# Fitting a minibinder to a bacterial globin

How can a small protein cover hydrophobic side chains when charged and polar groups lie right beside them? That was the problem at this site on a globin domain-containing protein from Phenylobacterium, where methionines and leucines sat among acids, histidines and an arginine on helices and loops. All structures here were modeled, so every effect on binding is a prediction rather than a measurement.

Target sequence: MADRGLVVWSLERVGELHGDPTPQVYARLFAASPELEGMFLLDRQGAARGAMLGHVIDTLIDLAGPKAYGANMIYAEMTNHQGLGVPPAQFVTFFDVVRSVFRELLGAEWTAEVDEAWDDTLRDVKSIVAKVEAAQAAA

The starting binder, 84 residues long, was the first lead: MSREELREAVEKRVEDGLDAIYDEFGDNPEGIEVSVRYDPDYNIVFLNFPFSHKEYPDVIVHFFFNYDADRDRATEPKYLNLPR

Computed backbone of the complex, before any changes:
Amino acid sequence: MADRGLVVWSLERVGELHGDPTPQVYARLFAASPELEGMFLLDRQGAARGAMLGHVIDTLIDLAGPKAYGANMIYAEMTNHQGLGVPPAQFVTFFDVVRSVFRELLGAEWTAEVDEAWDDTLRDVKSIVAKVEAAQAAA
Amino acid sequence: MSREELREAVEKRVEDGLDAIYDEFGDNPEGIEVSVRYDPDYNIVFLNFPFSHKEYPDVIVHFFFNYDADRDRATEPKYLNLPR
Repeated sequence: MADRGLVVWSLERVGELHGDPTPQVYARLFAASPELEGMFLLDRQGAARGAMLGHVIDTLIDLAGPKAYGANMIYAEMTNHQGLGVPPAQFVTFFDVVRSVFRELLGAEWTAEVDEAWDDTLRDVKSIVAKVEAAQAAA
Repeated sequence: MSREELREAVEKRVEDGLDAIYDEFGDNPEGIEVSVRYDPDYNIVFLNFPFSHKEYPDVIVHFFFNYDADRDRATEPKYLNLPR
């Protein structure tokens, strides 16, 4: 059974070692999907990018723990992004990008147990995204 | 939360959103619209503030956040710019 507390630990540990990982996350996102960069032209100081990463982090913390609001956050964020023409697959990709960056930043500290914890948590994210997509399609 | 309490909470969040827009963009916004949509199934209020930007007339800035009425919690505002 995966210890999802290691997701929270990894989020805190990256902060301790590297500070705010928003620049690294968005550099990786834009390398994979350069067409998205123009949408952030006016985010000169990174406040909007920081807020978006913060919502992903809050979702991961909730899903790794109490599961009190993470599904609602996914629903709300998917709804917002759909209204702006950003597809659900891109939403899921952002979580994968965050995992990829954190794995790189932690290096040897990204143990098999940390990897399993992230796998388990992201499985819930993907399941919730699929349920939201299905509900929206049926509407 | 009662309907009246929800209305008051939403009104405050609209004011907060407008304040945040001016804090971030100064006097560049023009024609700020306020769009509020309540989803009773999730008890979430979607707040959207599209506006024009004086320096970039070919885009619309979409400034937005959500209010979770069950938790009395607003998300940190975000924005994206899209073609007009």

1. The Tyr42Leu/His53Phe candidate was predicted to be far less able to bind, and was dropped. Binder Tyr42 had rested against target Tyr75, and binder His53 against target Leu42. With both loop residues replaced, no reliable binding arrangement emerged, and neither replacement could be blamed alone.

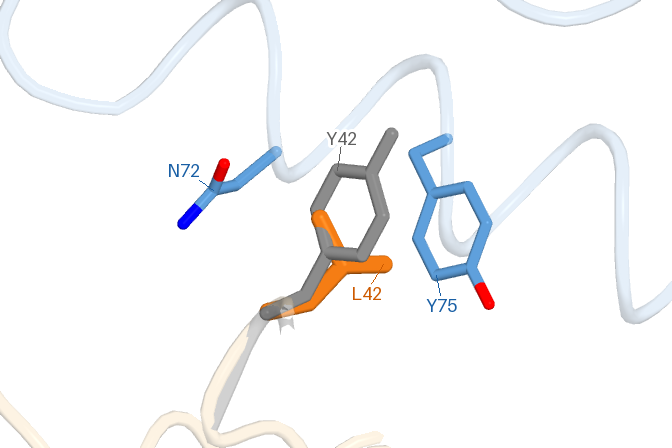
Tyr42Leu, laid onto the earlier design's pose near target Asn72 and Tyr75, with the old side chain gray, the new one orange and target residues blue. These views use one predicted model apiece and draw its polar contacts as dashes; a bond that most other predictions lack is treated as absent in the text.

2. In silico, Arg37Lys had affinity on par with the current lead, which stayed. The arginine, on the binder's first strand, had only grazed target Thr79, and lysine made no lasting contact. A salt bridge from binder Arg73 to target Asp58 also vanished, at no apparent cost.

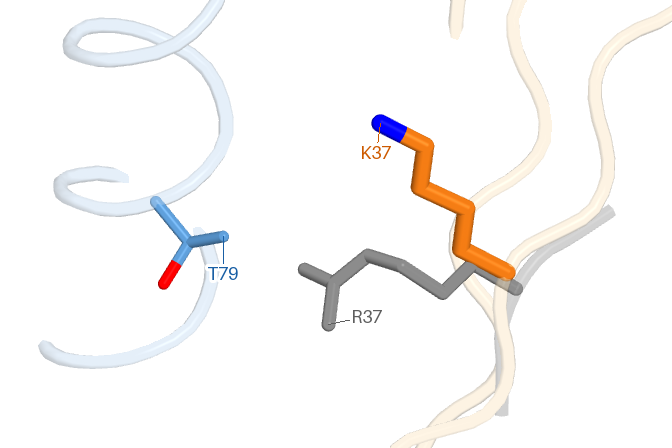
Arg37Lys beside target Thr79.

3. Relative to the current lead, Glu24Lys made the predicted interaction neither stronger nor weaker, and was set aside. It removed a negative charge on the binder's first helix, close to target Asp43. But the lysine formed no salt bridge and merely brushed target Ala47, suggesting that the repulsion had mattered little.

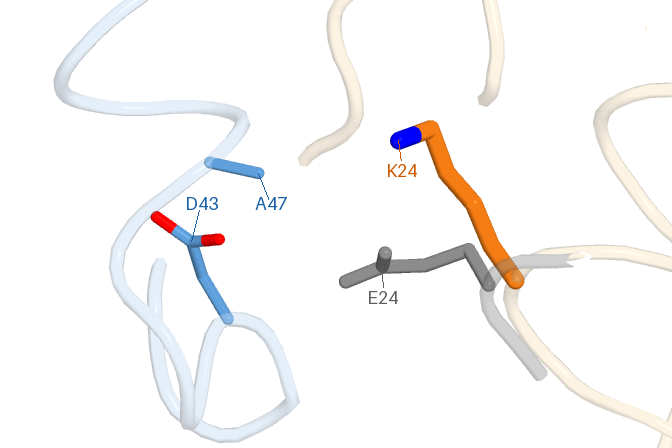
Glu24Lys with target Asp43 and Ala47.

4. Next came Glu55Trp, which tended to leave modeled binding alone and was not kept. This binder loop lost its salt bridge to target Arg44, and the tryptophan found no stable partner. Exposed ion pairs often contribute little, because water solvates the separated charges well.

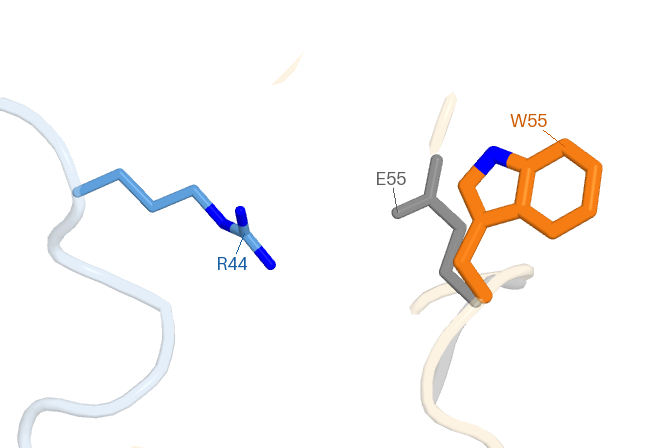
Glu55Trp near target Arg44.

5. Tyr42Glu was expected to leave the binder less able to bind, and was rejected. Glutamate still touched target Tyr75, but a carboxylate was probably a poor substitute for an aromatic face. Binder Ile44 gained packing on that tyrosine while binder Asp39 lost it, and binder Phe46 slipped off target Asn80.

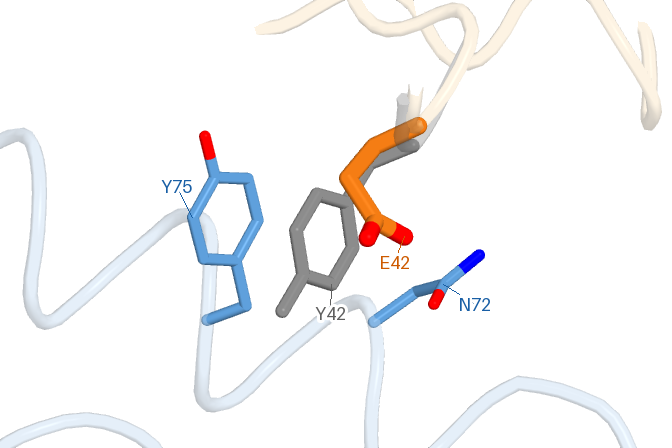
Tyr42Glu with target Asn72 and Tyr75.

6. The computed affinity of Tyr79Ser declined, so the current lead stood. On the binder's fifth strand, tyrosine had covered target Asp43 and Ala48 and hydrogen-bonded to the aspartate. Serine hardly reached target Met39 and Ala48, and neighboring binder Leu80 traded target Met52 for Leu84. Losing the ring's broad surface plausibly explained the decline.

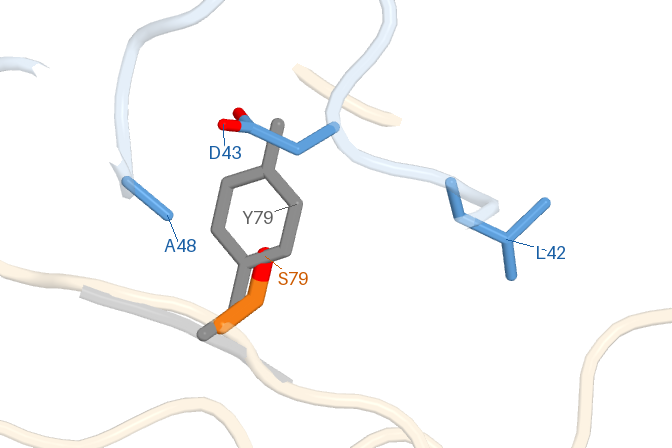
Tyr79Ser with target Leu42, Asp43 and Ala48.

7. Against the current lead, Lys78Asn/Asn81Ile weakened the modeled interaction and was discarded. Both sat on the fifth strand. Lysine had packed against target Ala51, Met52 and His55, hydrogen-bonded to His55 and paired with Glu77, whereas asparagine reached only Ala48. Isoleucine kept the backbone hydrogen bond to target Met39 but lost Asn81's bonds to the backbone of target Gly38, Leu41 and Leu42. Either set of losses could have been responsible.

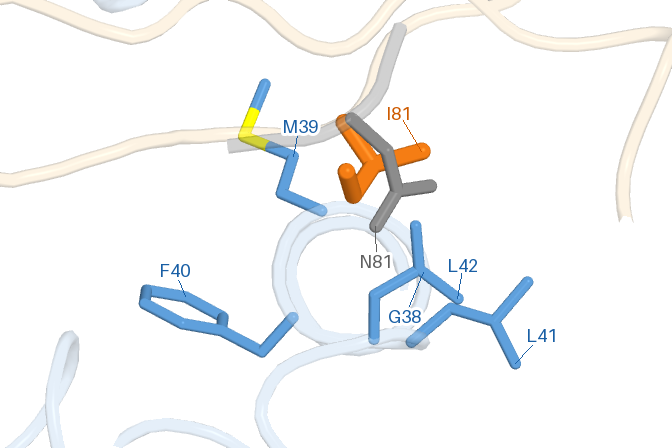
Asn81Ile with target Gly38, Met39, Phe40, Leu41 and Leu42.

8. Consider Glu55Gln, which left predicted binding about where it was and was passed over. The neutral amide gave up the loop's salt bridge to target Arg44, and binder Arg73 again parted from target Asp58. Like the tryptophan result, this suggested that position 55 did not need its charge.

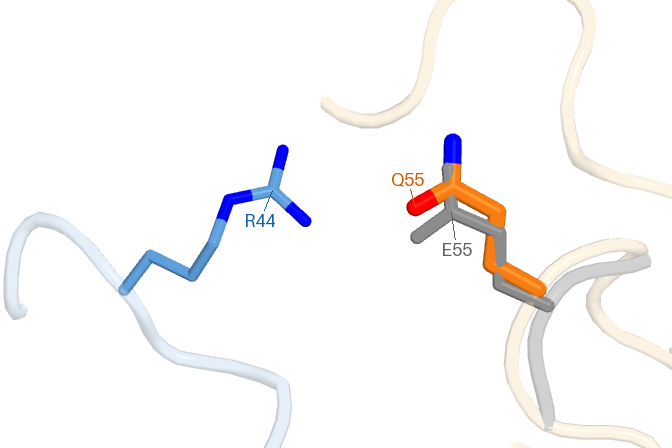
Glu55Gln near target Arg44.

9. The Lys78Glu candidate was predicted to bind better and became the current lead. Glutamate retained the packing on target Met52 and His55 and the hydrogen bond to His55, and added one to target His81. Binder Phe64 also gained contact with His81. An acceptor long enough to reach the histidines may have suited this spot, even though the salt bridge to target Glu77 became a close approach of like charges.

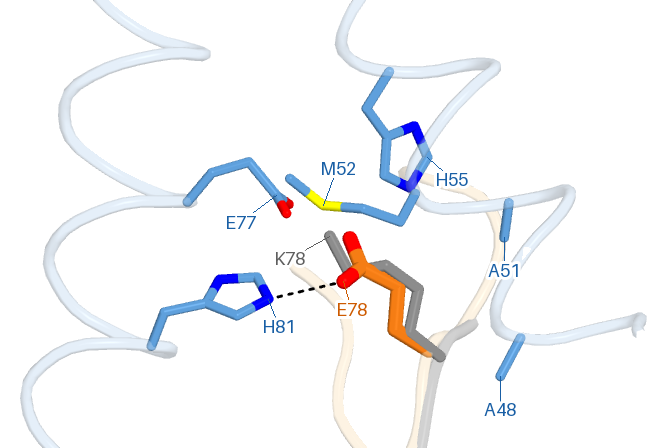
Lys78Glu among target Ala48, Ala51, Met52, His55, Glu77 and His81.

10. In silico, Phe64Trp/Tyr79Phe improved affinity, and this candidate took over as the current lead. On the third strand, tryptophan kept target Asn80 and Leu84 and exchanged His81 for Met52, which binder Leu80 also regained. Phenylalanine still covered target Asp43 and Ala48 without tyrosine's hydrogen bond, and binder Glu78 lost its bond to His81. Better burial of the methionine was a plausible cause, but neither replacement was tested alone.

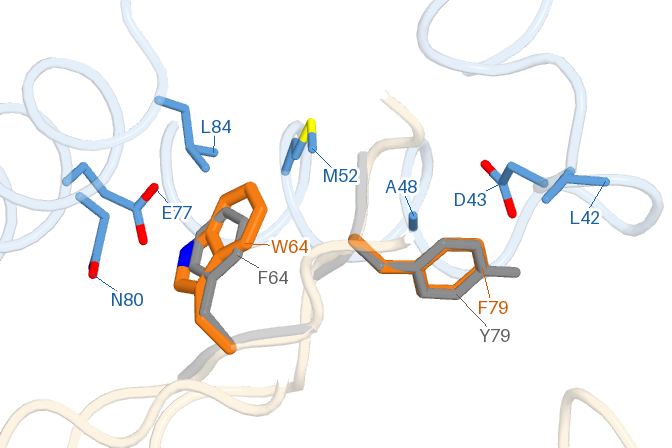
Phe64Trp/Tyr79Phe with target Leu42, Asp43, Ala48, Met52, Glu77, Asn80 and Leu84.

11. Compared with the current lead, Val10Ile/Tyr56His made no clear difference to the predicted interaction and was not adopted. Binder position 10, in the first helix, stayed clear of the target. In the loop, histidine lost tyrosine's contact with target Leu41 but preserved the packing on Leu42 and the hydrogen bond to Arg44.

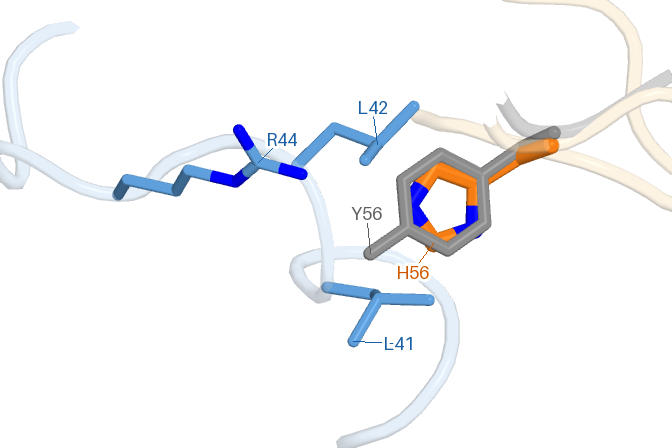
Tyr56His with target Leu41, Leu42 and Arg44.

12. Then came Glu76Thr/Asn81Val, which tended to leave computed binding unchanged and was not retained. Loop residue 76 still touched target Ala51 and bonded to His55 through its backbone. Valine kept the backbone bond to target Met39 and packing on Leu42, but shed asparagine's other contacts. Fresh packing by binder Trp64, Phe79 and Leu80 may have compensated. This hinted that position 78 had been the larger problem in candidate 7.

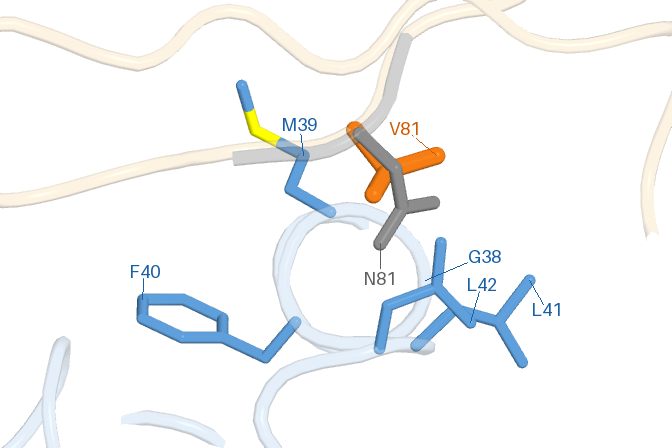
Asn81Val with target Gly38, Met39, Phe40, Leu41 and Leu42.

13. Val45Ala/Tyr56His was expected to bind just as well as the current lead, which remained in place. Binder position 45, on the second strand, had no persistent target contact with either side chain. Histidine again held target Leu42 and Arg44 while releasing Leu41.

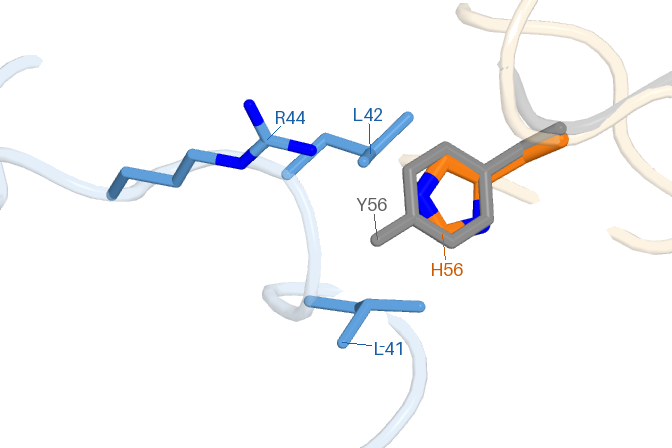
Tyr56His beside target Leu41, Leu42 and Arg44.

14. The modeled affinity of Asn48Trp matched the current lead's, and it was left behind. On the second strand, asparagine had scarcely touched target Asn80. Tryptophan hydrogen-bonded to it and packed against both it and Leu84. The contacts did not explain why this brought no gain.

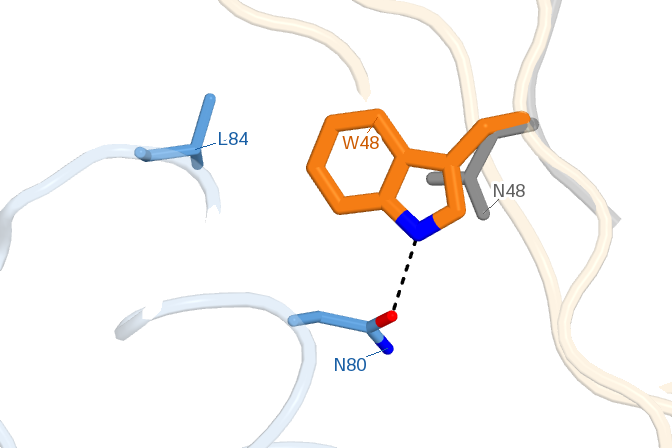
Asn48Trp with target Asn80 and Leu84.

15. Relative to the current lead, Val59Ile neither strengthened nor weakened predicted binding, and was not carried forward. The extra carbon on the third strand turned a glancing touch on target Leu42 into real packing. Binder His53, Tyr56 and Asn81 already contacted that leucine, perhaps leaving little to gain.

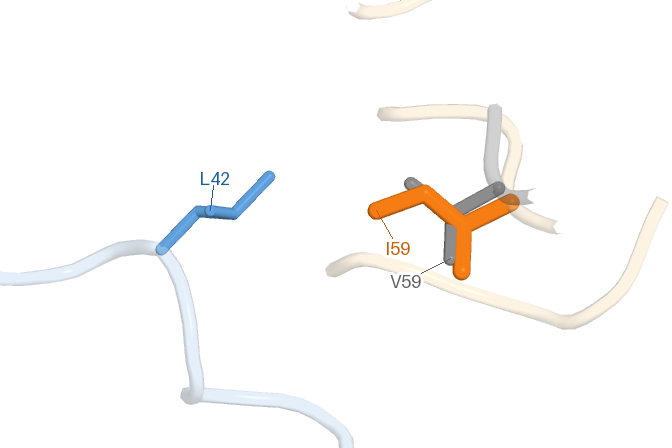
Val59Ile beside target Leu42.

16. Consider Tyr56His alone, which had little effect on computed binding and did not displace the current lead. Once more, the smaller ring kept target Leu42 and Arg44 and let go of Leu41. That lost contact therefore looked dispensable.

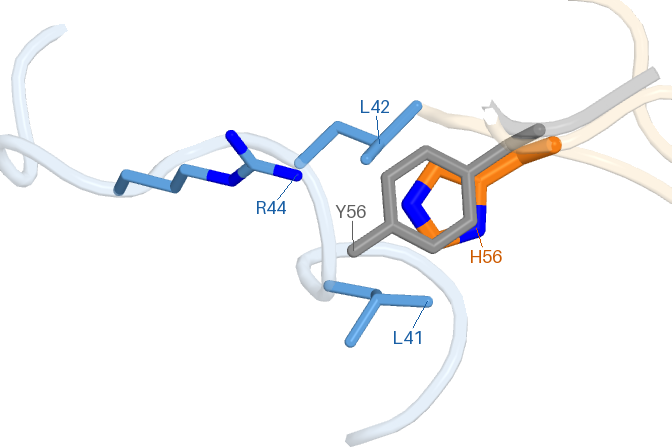
Tyr56His near target Leu41, Leu42 and Arg44.

17. Val45Ala alone was predicted to leave the binder equally able to bind, and was not kept. Neither residue engaged the target from this strand position, and binder Asp39 lost its packing on target Tyr75 without evident penalty.

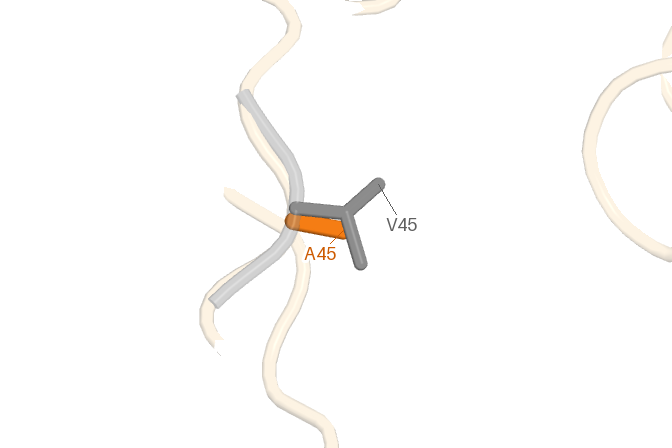
Val45Ala, with no target residue close enough to be drawn.

The best design overall was candidate 10, carrying Phe64Trp/Lys78Glu/Tyr79Phe. It was predicted to bind far better than the starting binder, with a confidently modeled interface.

Final sequence: MSREELREAVEKRVEDGLDAIYDEFGDNPEGIEVSVRYDPDYNIVFLNFPFSHKEYPDVIVHFWFNYDADRDRATEPEFLNLPR

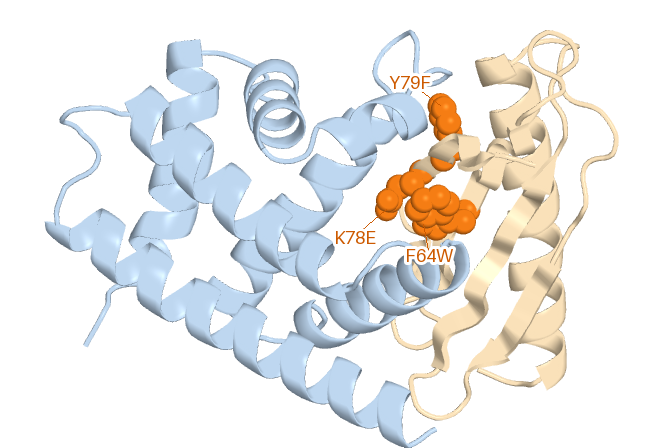
The whole final complex, with the target pale blue, the binder pale orange and side chains that differ from the start shown as orange spheres.

For this target, the predictions favored aromatic and hydrophobic coverage from the binder's strands. They favored a ring at binder position 79, over target Asp43 and Ala48, with Phe79 and Trp64 improving the design as a pair. At position 78, they preferred glutamate to lysine beside target His55. Binder Tyr42 against target Tyr75 was worth preserving, as possibly was His53 against target Leu42. Binder Phe46, Leu80 and Leu82 supplied further packing, although they were never varied, and position 81 kept its backbone bond to target Met39 with every side chain tried.

The changes to avoid were serine at binder position 79, glutamate at 42, and the pairs Tyr42Leu/His53Phe and Lys78Asn/Asn81Ile. Altering charges at 24 and 55, or adding bulk at 48 and 59, offered no predicted advantage.